Redesigning an antibody Fv against a Modestobacter DUF2188 protein

The target was a DUF2188 domain-containing protein from Modestobacter: MAERHDIHVVPHDHEGWLVRRENQDEPIGNYATQAEAEEAGRTIAKEEKVELFVHSHTGQIRDRSTYGHDPRNIPG

The starting Fv, with heavy chain (HC) and light chain (LC) each numbered sequentially: VH: EVQLVESGGGLVKPGGSLKLSCTASGFTFSLYMMSWVRQTPEKRLEWVAFINPVGSDKYYPDTVKGRFTISRDNAENTLYLQMSSLKSEDTAIYYCARQYLSSLKYWGLGTTLTVSS VL: DIQMTQSPSSLSASLGGRVTITCKASQDNFLNLAWYQHKPGKGPRLLIHYIDRLQPGIPSRFSGSGSGRDYSFSISNLEPEDVATYYCLQNDDLFSFGAGTKLELK

Computed backbone of the complex, before any changes:
Amino acid sequence: MAERHDIHVVPHDHEGWLVRRENQDEPIGNYATQAEAEEAGRTIAKEEKVELFVHSHTGQIRDRSTYGHDPRNIPG
Amino acid sequence: EVQLVESGGGLVKPGGSLKLSCTASGFTFSLYMMSWVRQTPEKRLEWVAFINPVGSDKYYPDTVKGRFTISRDNAENTLYLQMSSLKSEDTAIYYCARQYLSSLKYWGLGTTLTVSS
Amino acid sequence: DIQMTQSPSSLSASLGGRVTITCKASQDNFLNLAWYQHKPGKGPRLLIHYIDRLQPGIPSRFSGSGSGRDYSFSISNLEPEDVATYYCLQNDDLFSFGAGTKLELK
Repeated sequence: MAERHDIHVVPHDHEGWLVRRENQDEPIGNYATQAEAEEAGRTIAKEEKVELFVHSHTGQIRDRSTYGHDPRNIPG
Repeated sequence: EVQLVESGGGLVKPGGSLKLSCTASGFTFSLYMMSWVRQTPEKRLEWVAFINPVGSDKYYPDTVKGRFTISRDNAENTLYLQMSSLKSEDTAIYYCARQYLSSLKYWGLGTTLTVSS
Repeated sequence: DIQMTQSPSSLSASLGGRVTITCKASQDNFLNLAWYQHKPGKGPRLLIHYIDRLQPGIPSRFSGSGSGRDYSFSISNLEPEDVATYYCLQNDDLFSFGAGTKLELK
């Protein structure tokens, strides 16, 4: 059973942004800008075939991107 | 193990002031957005303050803006709520909460403030 | 400010039964909606975030659904430990809670 953790880009402070896996305490990385964190998070989400969530400065989810597994297994 | 322990609650007269503390352990405190949330005697939950990880951004609802100040000391792993001009409607159990992503995941047991003559 | 209208204010149900609680928001919350369980003497417990995603360790008999402004929370196979007050929470425009639903067993 493969353990898959969606990737989150979250604020750390005015100047910093974290990339982290959902349900894990330690961040993957700390980046100076949201754009840098998004790029890094997107790379990881594509490689791990999970979703990428981007959060606002106060933590609200503002964007969701899906990379990889599609659970819709419908013949047709 | 994540722990949040509130203290400093008590009985205060209307117009008075009180400072609440919340001591954090079991996680890297400086990485997380924090909030204060209160439960009124009517059992409503009301968010009353938010602070970003470094302490530079703070937000409040209109009901407490100008009377309450949230702050943090990351070296001491402590969150504060300075309350002034207290009113009877501020009577509540006050919880310290750690934000995880977009939600408040970890909470303390609360400390009780009673504002009464 | 986003207002959350939670219904009903109280419920009484039998062991093994199913209950449904609803929240209606004054505006679209995207994915920023969560459900909490609160018991006296404890802090609130996060059950579901992102509308329908269960927290680790929460039994699958708890479920959430909804989109836009309309959200539902259900408990199936009710157990005595489910006696509590339940709240929805939006965080699309800083936190606001529904008024709560007190669940009792018959």

All structures and binding changes here were predicted by computation, and none was checked by experiment.

The first step was HC Y32E, at a CDR-H1 tyrosine that only grazed the target's R20 and D25. Predicted affinity increased, and this design became the incumbent. The glutamate formed a salt bridge with target R20, while HC R98 paired with target D25 but also came close to R20. An acid probably suits this spot because it offsets the neighboring positive charges.

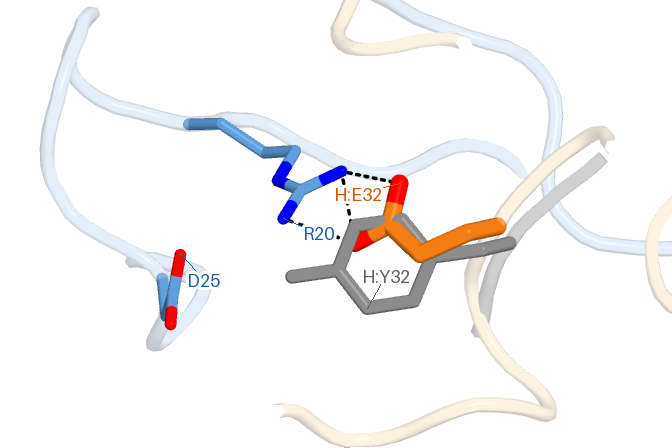
HC Y32E beside target R20 and D25, with the old side chain gray, the new one orange and target residues blue. Here and below, any dashes link polar atoms that lie close in one sampled model; only those that persist from model to model count as bonds in the text.

Next came HC K58I/L101F with LC F30W. HC K58 had no lasting contact, HC L101 in CDR-H3 lay against target H8 and E22, and LC F30 in CDR-L1 covered target I61, R62 and D63. The calculation favored the set, and all three were carried forward. HC I58 stayed out of contact, HC F101 extended to target V10, R20 and H55, and LC W30 added target R64. The larger side chains plausibly buried more surface, though no single substitution can take the credit.

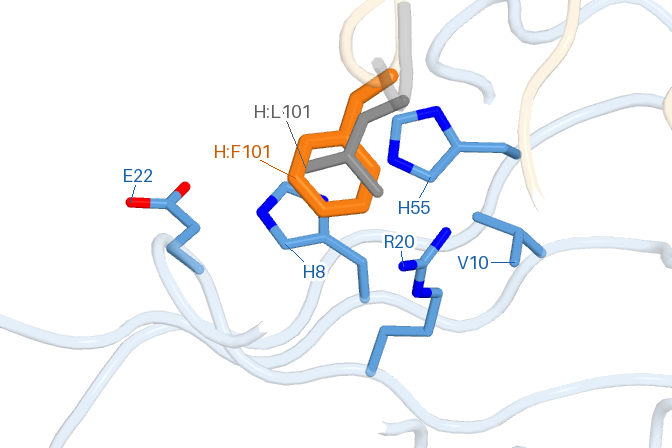
HC L101F with target H8, V10, R20, E22 and H55.

LC W30Q/Y50L/N91S changed the tryptophan spanning target I61 to R64, a tyrosine against target F53 and I61, and an asparagine hydrogen-bonded to target Q60. It was far inferior by the score. LC L50 kept the tyrosine's partners, but LC Q30 hardly reached the target, and LC S91 retained only its backbone bond to Q60. Thinner coverage of target Q60 to R64 is a likely cause.

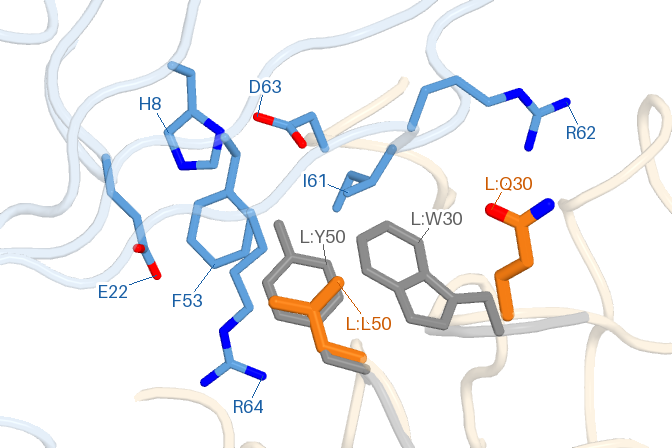
LC Y50L and W30Q with target H8, E22, F53 and I61 to R64.

In HC L31I/F50V with LC L54K, the old HC L31 touched target R20 and P27, HC F50 rested on target T58, and LC L54 had no regular partner. The combination was expected to hurt binding. HC I31 added target L18 and LC K54 merely brushed target M1, but HC V50 lost T58, and the bond from HC Q99 to that residue's backbone disappeared. The phenylalanine may help seat the target's T58 loop.

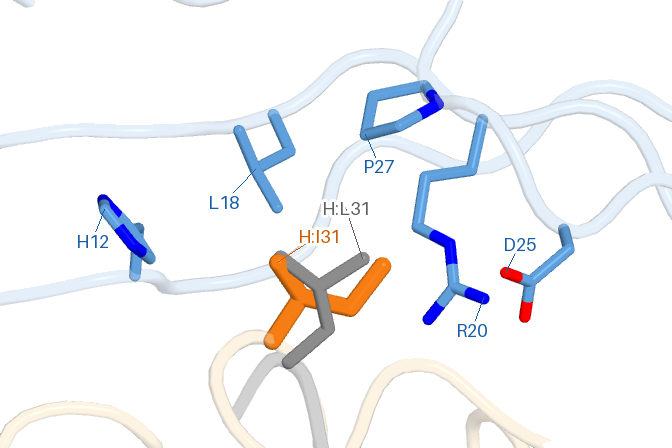
HC L31I with target H12, L18, R20, D25 and P27.

Another step joined HC F101Y to LC W30A/D92Y, altering the ring near target H8 and V10, the tryptophan over target I61 to R64, and an aspartate salt-bridged to target R62. Predicted affinity decreased sharply. HC Y101 kept the same neighbors, whereas LC A30 fell out of contact and LC Y92 lay against R62 with no charge to pair with it. That points toward the LC substitutions.

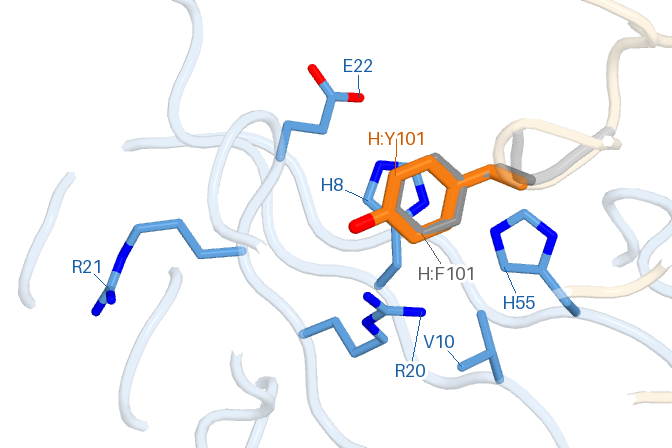
HC F101Y with target H8, V10, R20, R21, E22 and H55.

LC N29V replaced a CDR-L1 residue that made no consistent contact. The calculation was indifferent, and the incumbent stayed. Valine did not reach the target either.

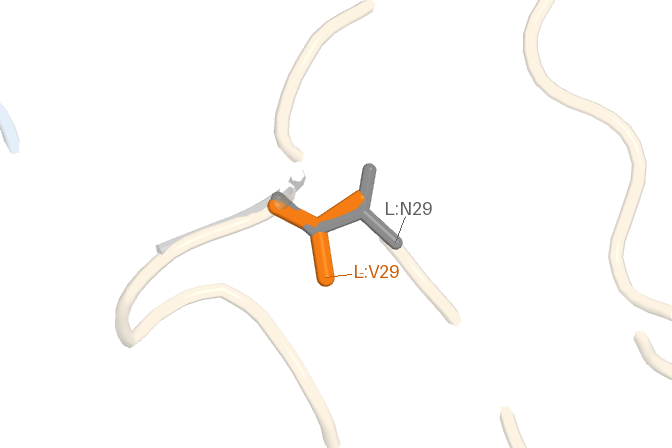
LC N29V, with no target residue close enough to draw.

HC E32K/Y59F with LC R53Y involved the glutamate paired with target R20, a tyrosine on target T58, and a CDR-L2 arginine bridging to target D6 and E51. The calculation disfavored it. HC K32 put a positive charge beside R20, HC F59 scarcely met T58, and LC Y53 traded the salt bridges for contact with target E22. The binder also shifted on the target. Lost charge complementarity seems the likeliest explanation.

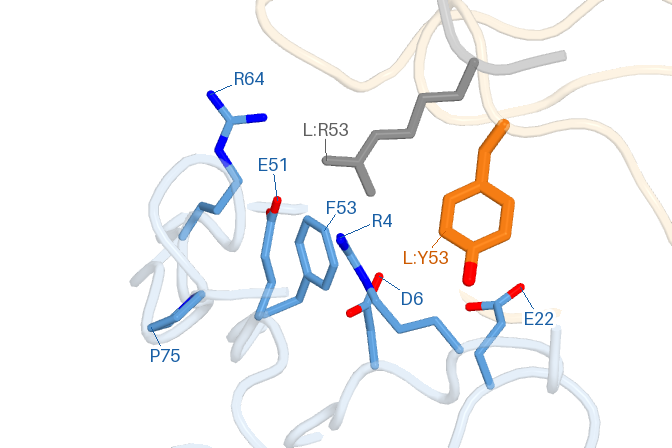
LC R53Y with target residues including D6, E22, E51 and R64.

Then came HC T28K with LC W30R/N32V. HC T28 hydrogen-bonded to target D25, LC W30 covered target I61 to R64, and LC N32 touched target Q60 and bonded to the backbone of I61. These were expected to hurt binding badly. HC K28 found a salt bridge with target E26, but LC R30 made only glancing contact and LC V32 lost the hydrogen bond. Arginine is presumably a poor match for a patch already holding the target's R62 and R64.

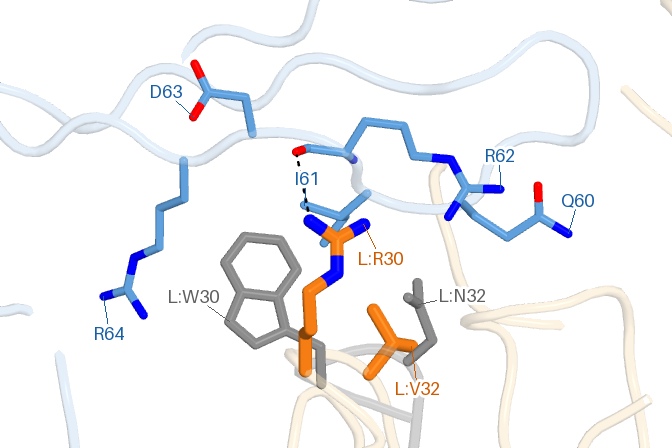
LC W30R and N32V with target Q60 to R64.

HC V54T changed a CDR-H2 valine lying against target D13. Predicted affinity held level, so it was not kept. The similarly shaped threonine made the same contact, with no new hydrogen bond.

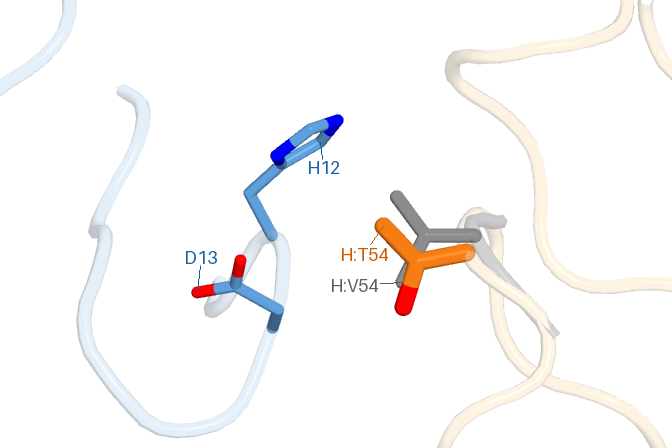
HC V54T with target H12 and D13.

HC T28N swapped out the threonine bonded to target D25. By the score, it was on a par with the incumbent. Asparagine lost that contact, suggesting the bonds were worth little.

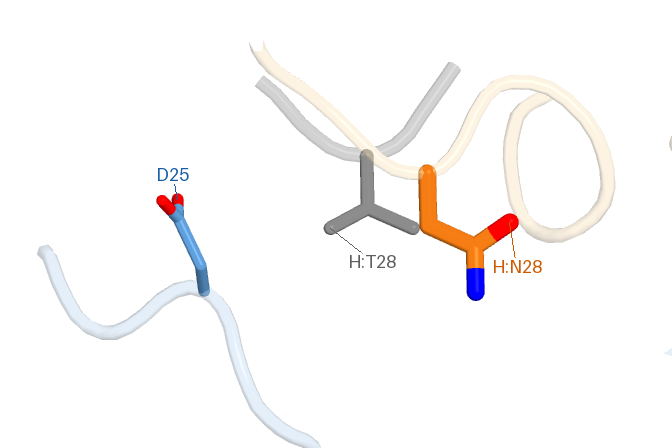
HC T28N near target D25.

The following step was HC L31I/Y100W with LC D92S. HC L31 touched target R20 and P27, HC Y100 hydrogen-bonded to target N23, and LC D92 paired with target R62. Little change in binding was expected, and the incumbent remained. HC I31 now met target H12 and P27, HC W100 lay across target R20, E22 and Q24, and LC S92 gave up the salt bridge. Either gains offset losses or those polar contacts were dispensable.

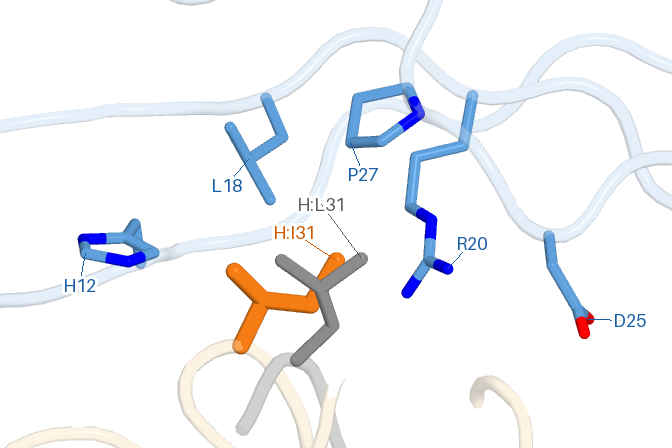
HC L31I with target H12, L18, R20, D25 and P27.

LC L31P replaced a CDR-L1 leucine resting on target I61 and R64. The calculation strongly disfavored it. Proline kept only I61, and the adjacent LC W30 lost its hold on target I61, R62 and D63. Proline restricts the backbone, so it probably reshaped the loop and displaced the tryptophan.

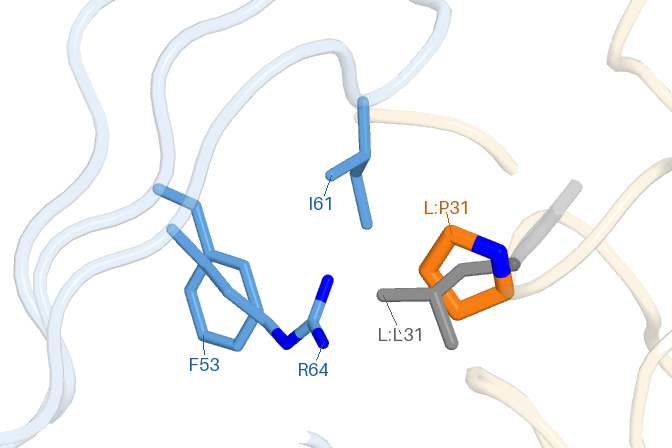
LC L31P with target F53, I61 and R64.

HC T28R revisited the threonine bonded to target D25. Predicted affinity was essentially unchanged. Arginine formed a salt bridge with target E26 instead, perhaps an even trade, as exposed charge pairs compete with water.

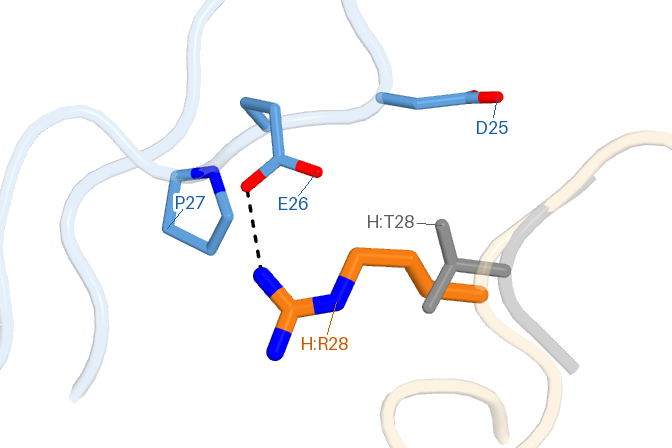
HC T28R with target D25, E26 and P27.

LC Y50N shortened the CDR-L2 side chain that leaned on target F53 and I61. The result roughly tied with the incumbent by the score. Asparagine only skimmed those residues, so the ring's contacts apparently contributed little.

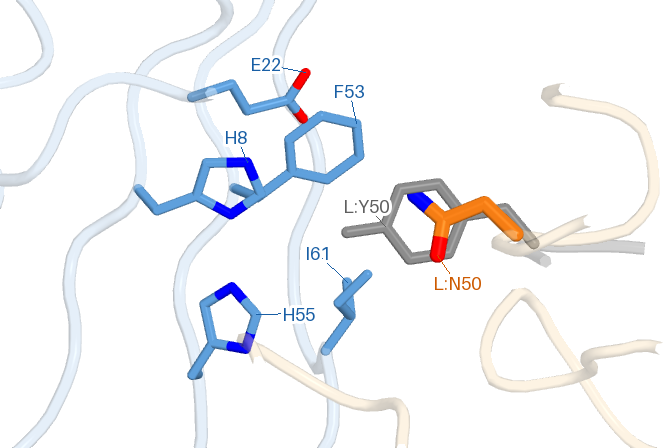
LC Y50N with target H8, E22, F53, H55 and I61.

In HC M33L/P53G/V54T, the methionine had touched target T58 and G59, the proline had grazed target H12, and the valine had sat against target D13. The trio was expected to help binding and became the incumbent. HC L33 moved onto target P11 and H12, HC G53 made a backbone-to-backbone hydrogen bond with H12, and HC T54 and S56 both bonded to D13. Glycine may have freed CDR-H2 to approach this strand. HC V54T had been neutral alone, so the gain seems to need one or both of its companions.

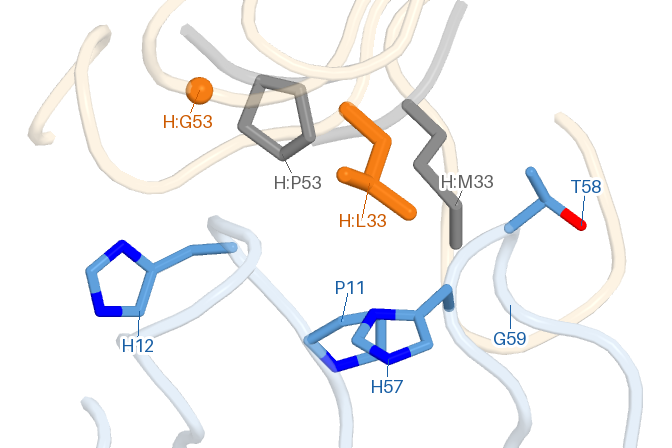
HC M33L and P53G with target P11, H12, H57, T58 and G59.

HC F101S removed the ring that contacted target H8, V10, R20, E22 and H55. The calculation showed no clear preference, and the incumbent stood. Serine made only faint contacts, while HC S56 gained a bond to the backbone of target H14 and LC Y50 met target E22. The contacts do not readily explain so small an effect, but the ring appears dispensable here.

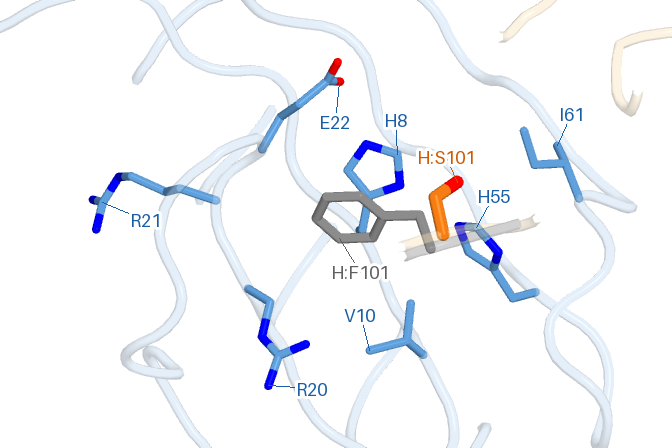
HC F101S with target residues including H8, V10, R20, E22 and H55.

The best design overall carried HC Y32E/M33L/P53G/V54T/K58I/L101F and LC F30W. It was far superior to the start by the score, with a confidently modelled interface.

Its sequence was: VH: EVQLVESGGGLVKPGGSLKLSCTASGFTFSLELMSWVRQTPEKRLEWVAFINGTGSDIYYPDTVKGRFTISRDNAENTLYLQMSSLKSEDTAIYYCARQYFSSLKYWGLGTTLTVSS VL: DIQMTQSPSSLSASLGGRVTITCKASQDNWLNLAWYQHKPGKGPRLLIHYIDRLQPGIPSRFSGSGSGRDYSFSISNLEPEDVATYYCLQNDDLFSFGAGTKLELK

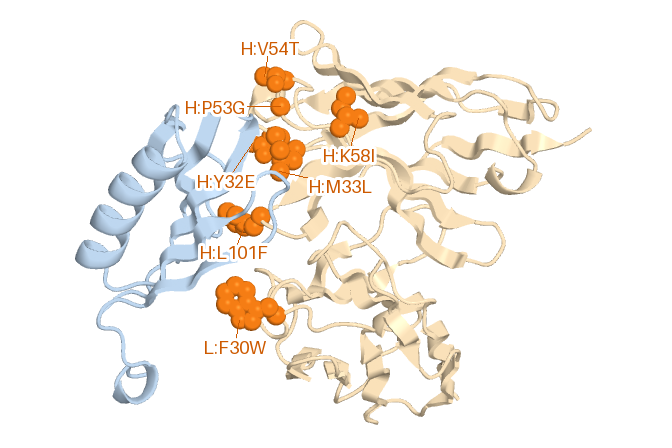
The final complex, with the target pale blue, the binder pale orange and side chains that differ from the start as orange spheres.

Against this target, the predictions favor close coverage of its Q60 to R64 stretch, with a large aromatic at LC 30, leucine at LC 31, and hydrogen-bonding asparagines at LC 32 and 91. Every large setback pulled LC 30 away from that surface, although the position was never substituted alone. They also favor an acid at HC 32 facing target R20 and, on evidence from combined substitutions, arginine at LC 53 facing target D6 and E51 and phenylalanine at HC 50 against target T58. Along target P11 to D13, they prefer HC L33, G53 and T54 together.

Proline at LC 31 is best avoided, and probably also small or polar residues at LC 30 and a positive charge at HC 32. HC 28, HC 101, LC 29 and LC 50 tolerated the single substitutions tried, so even a well-connected side chain need not carry much of the predicted affinity.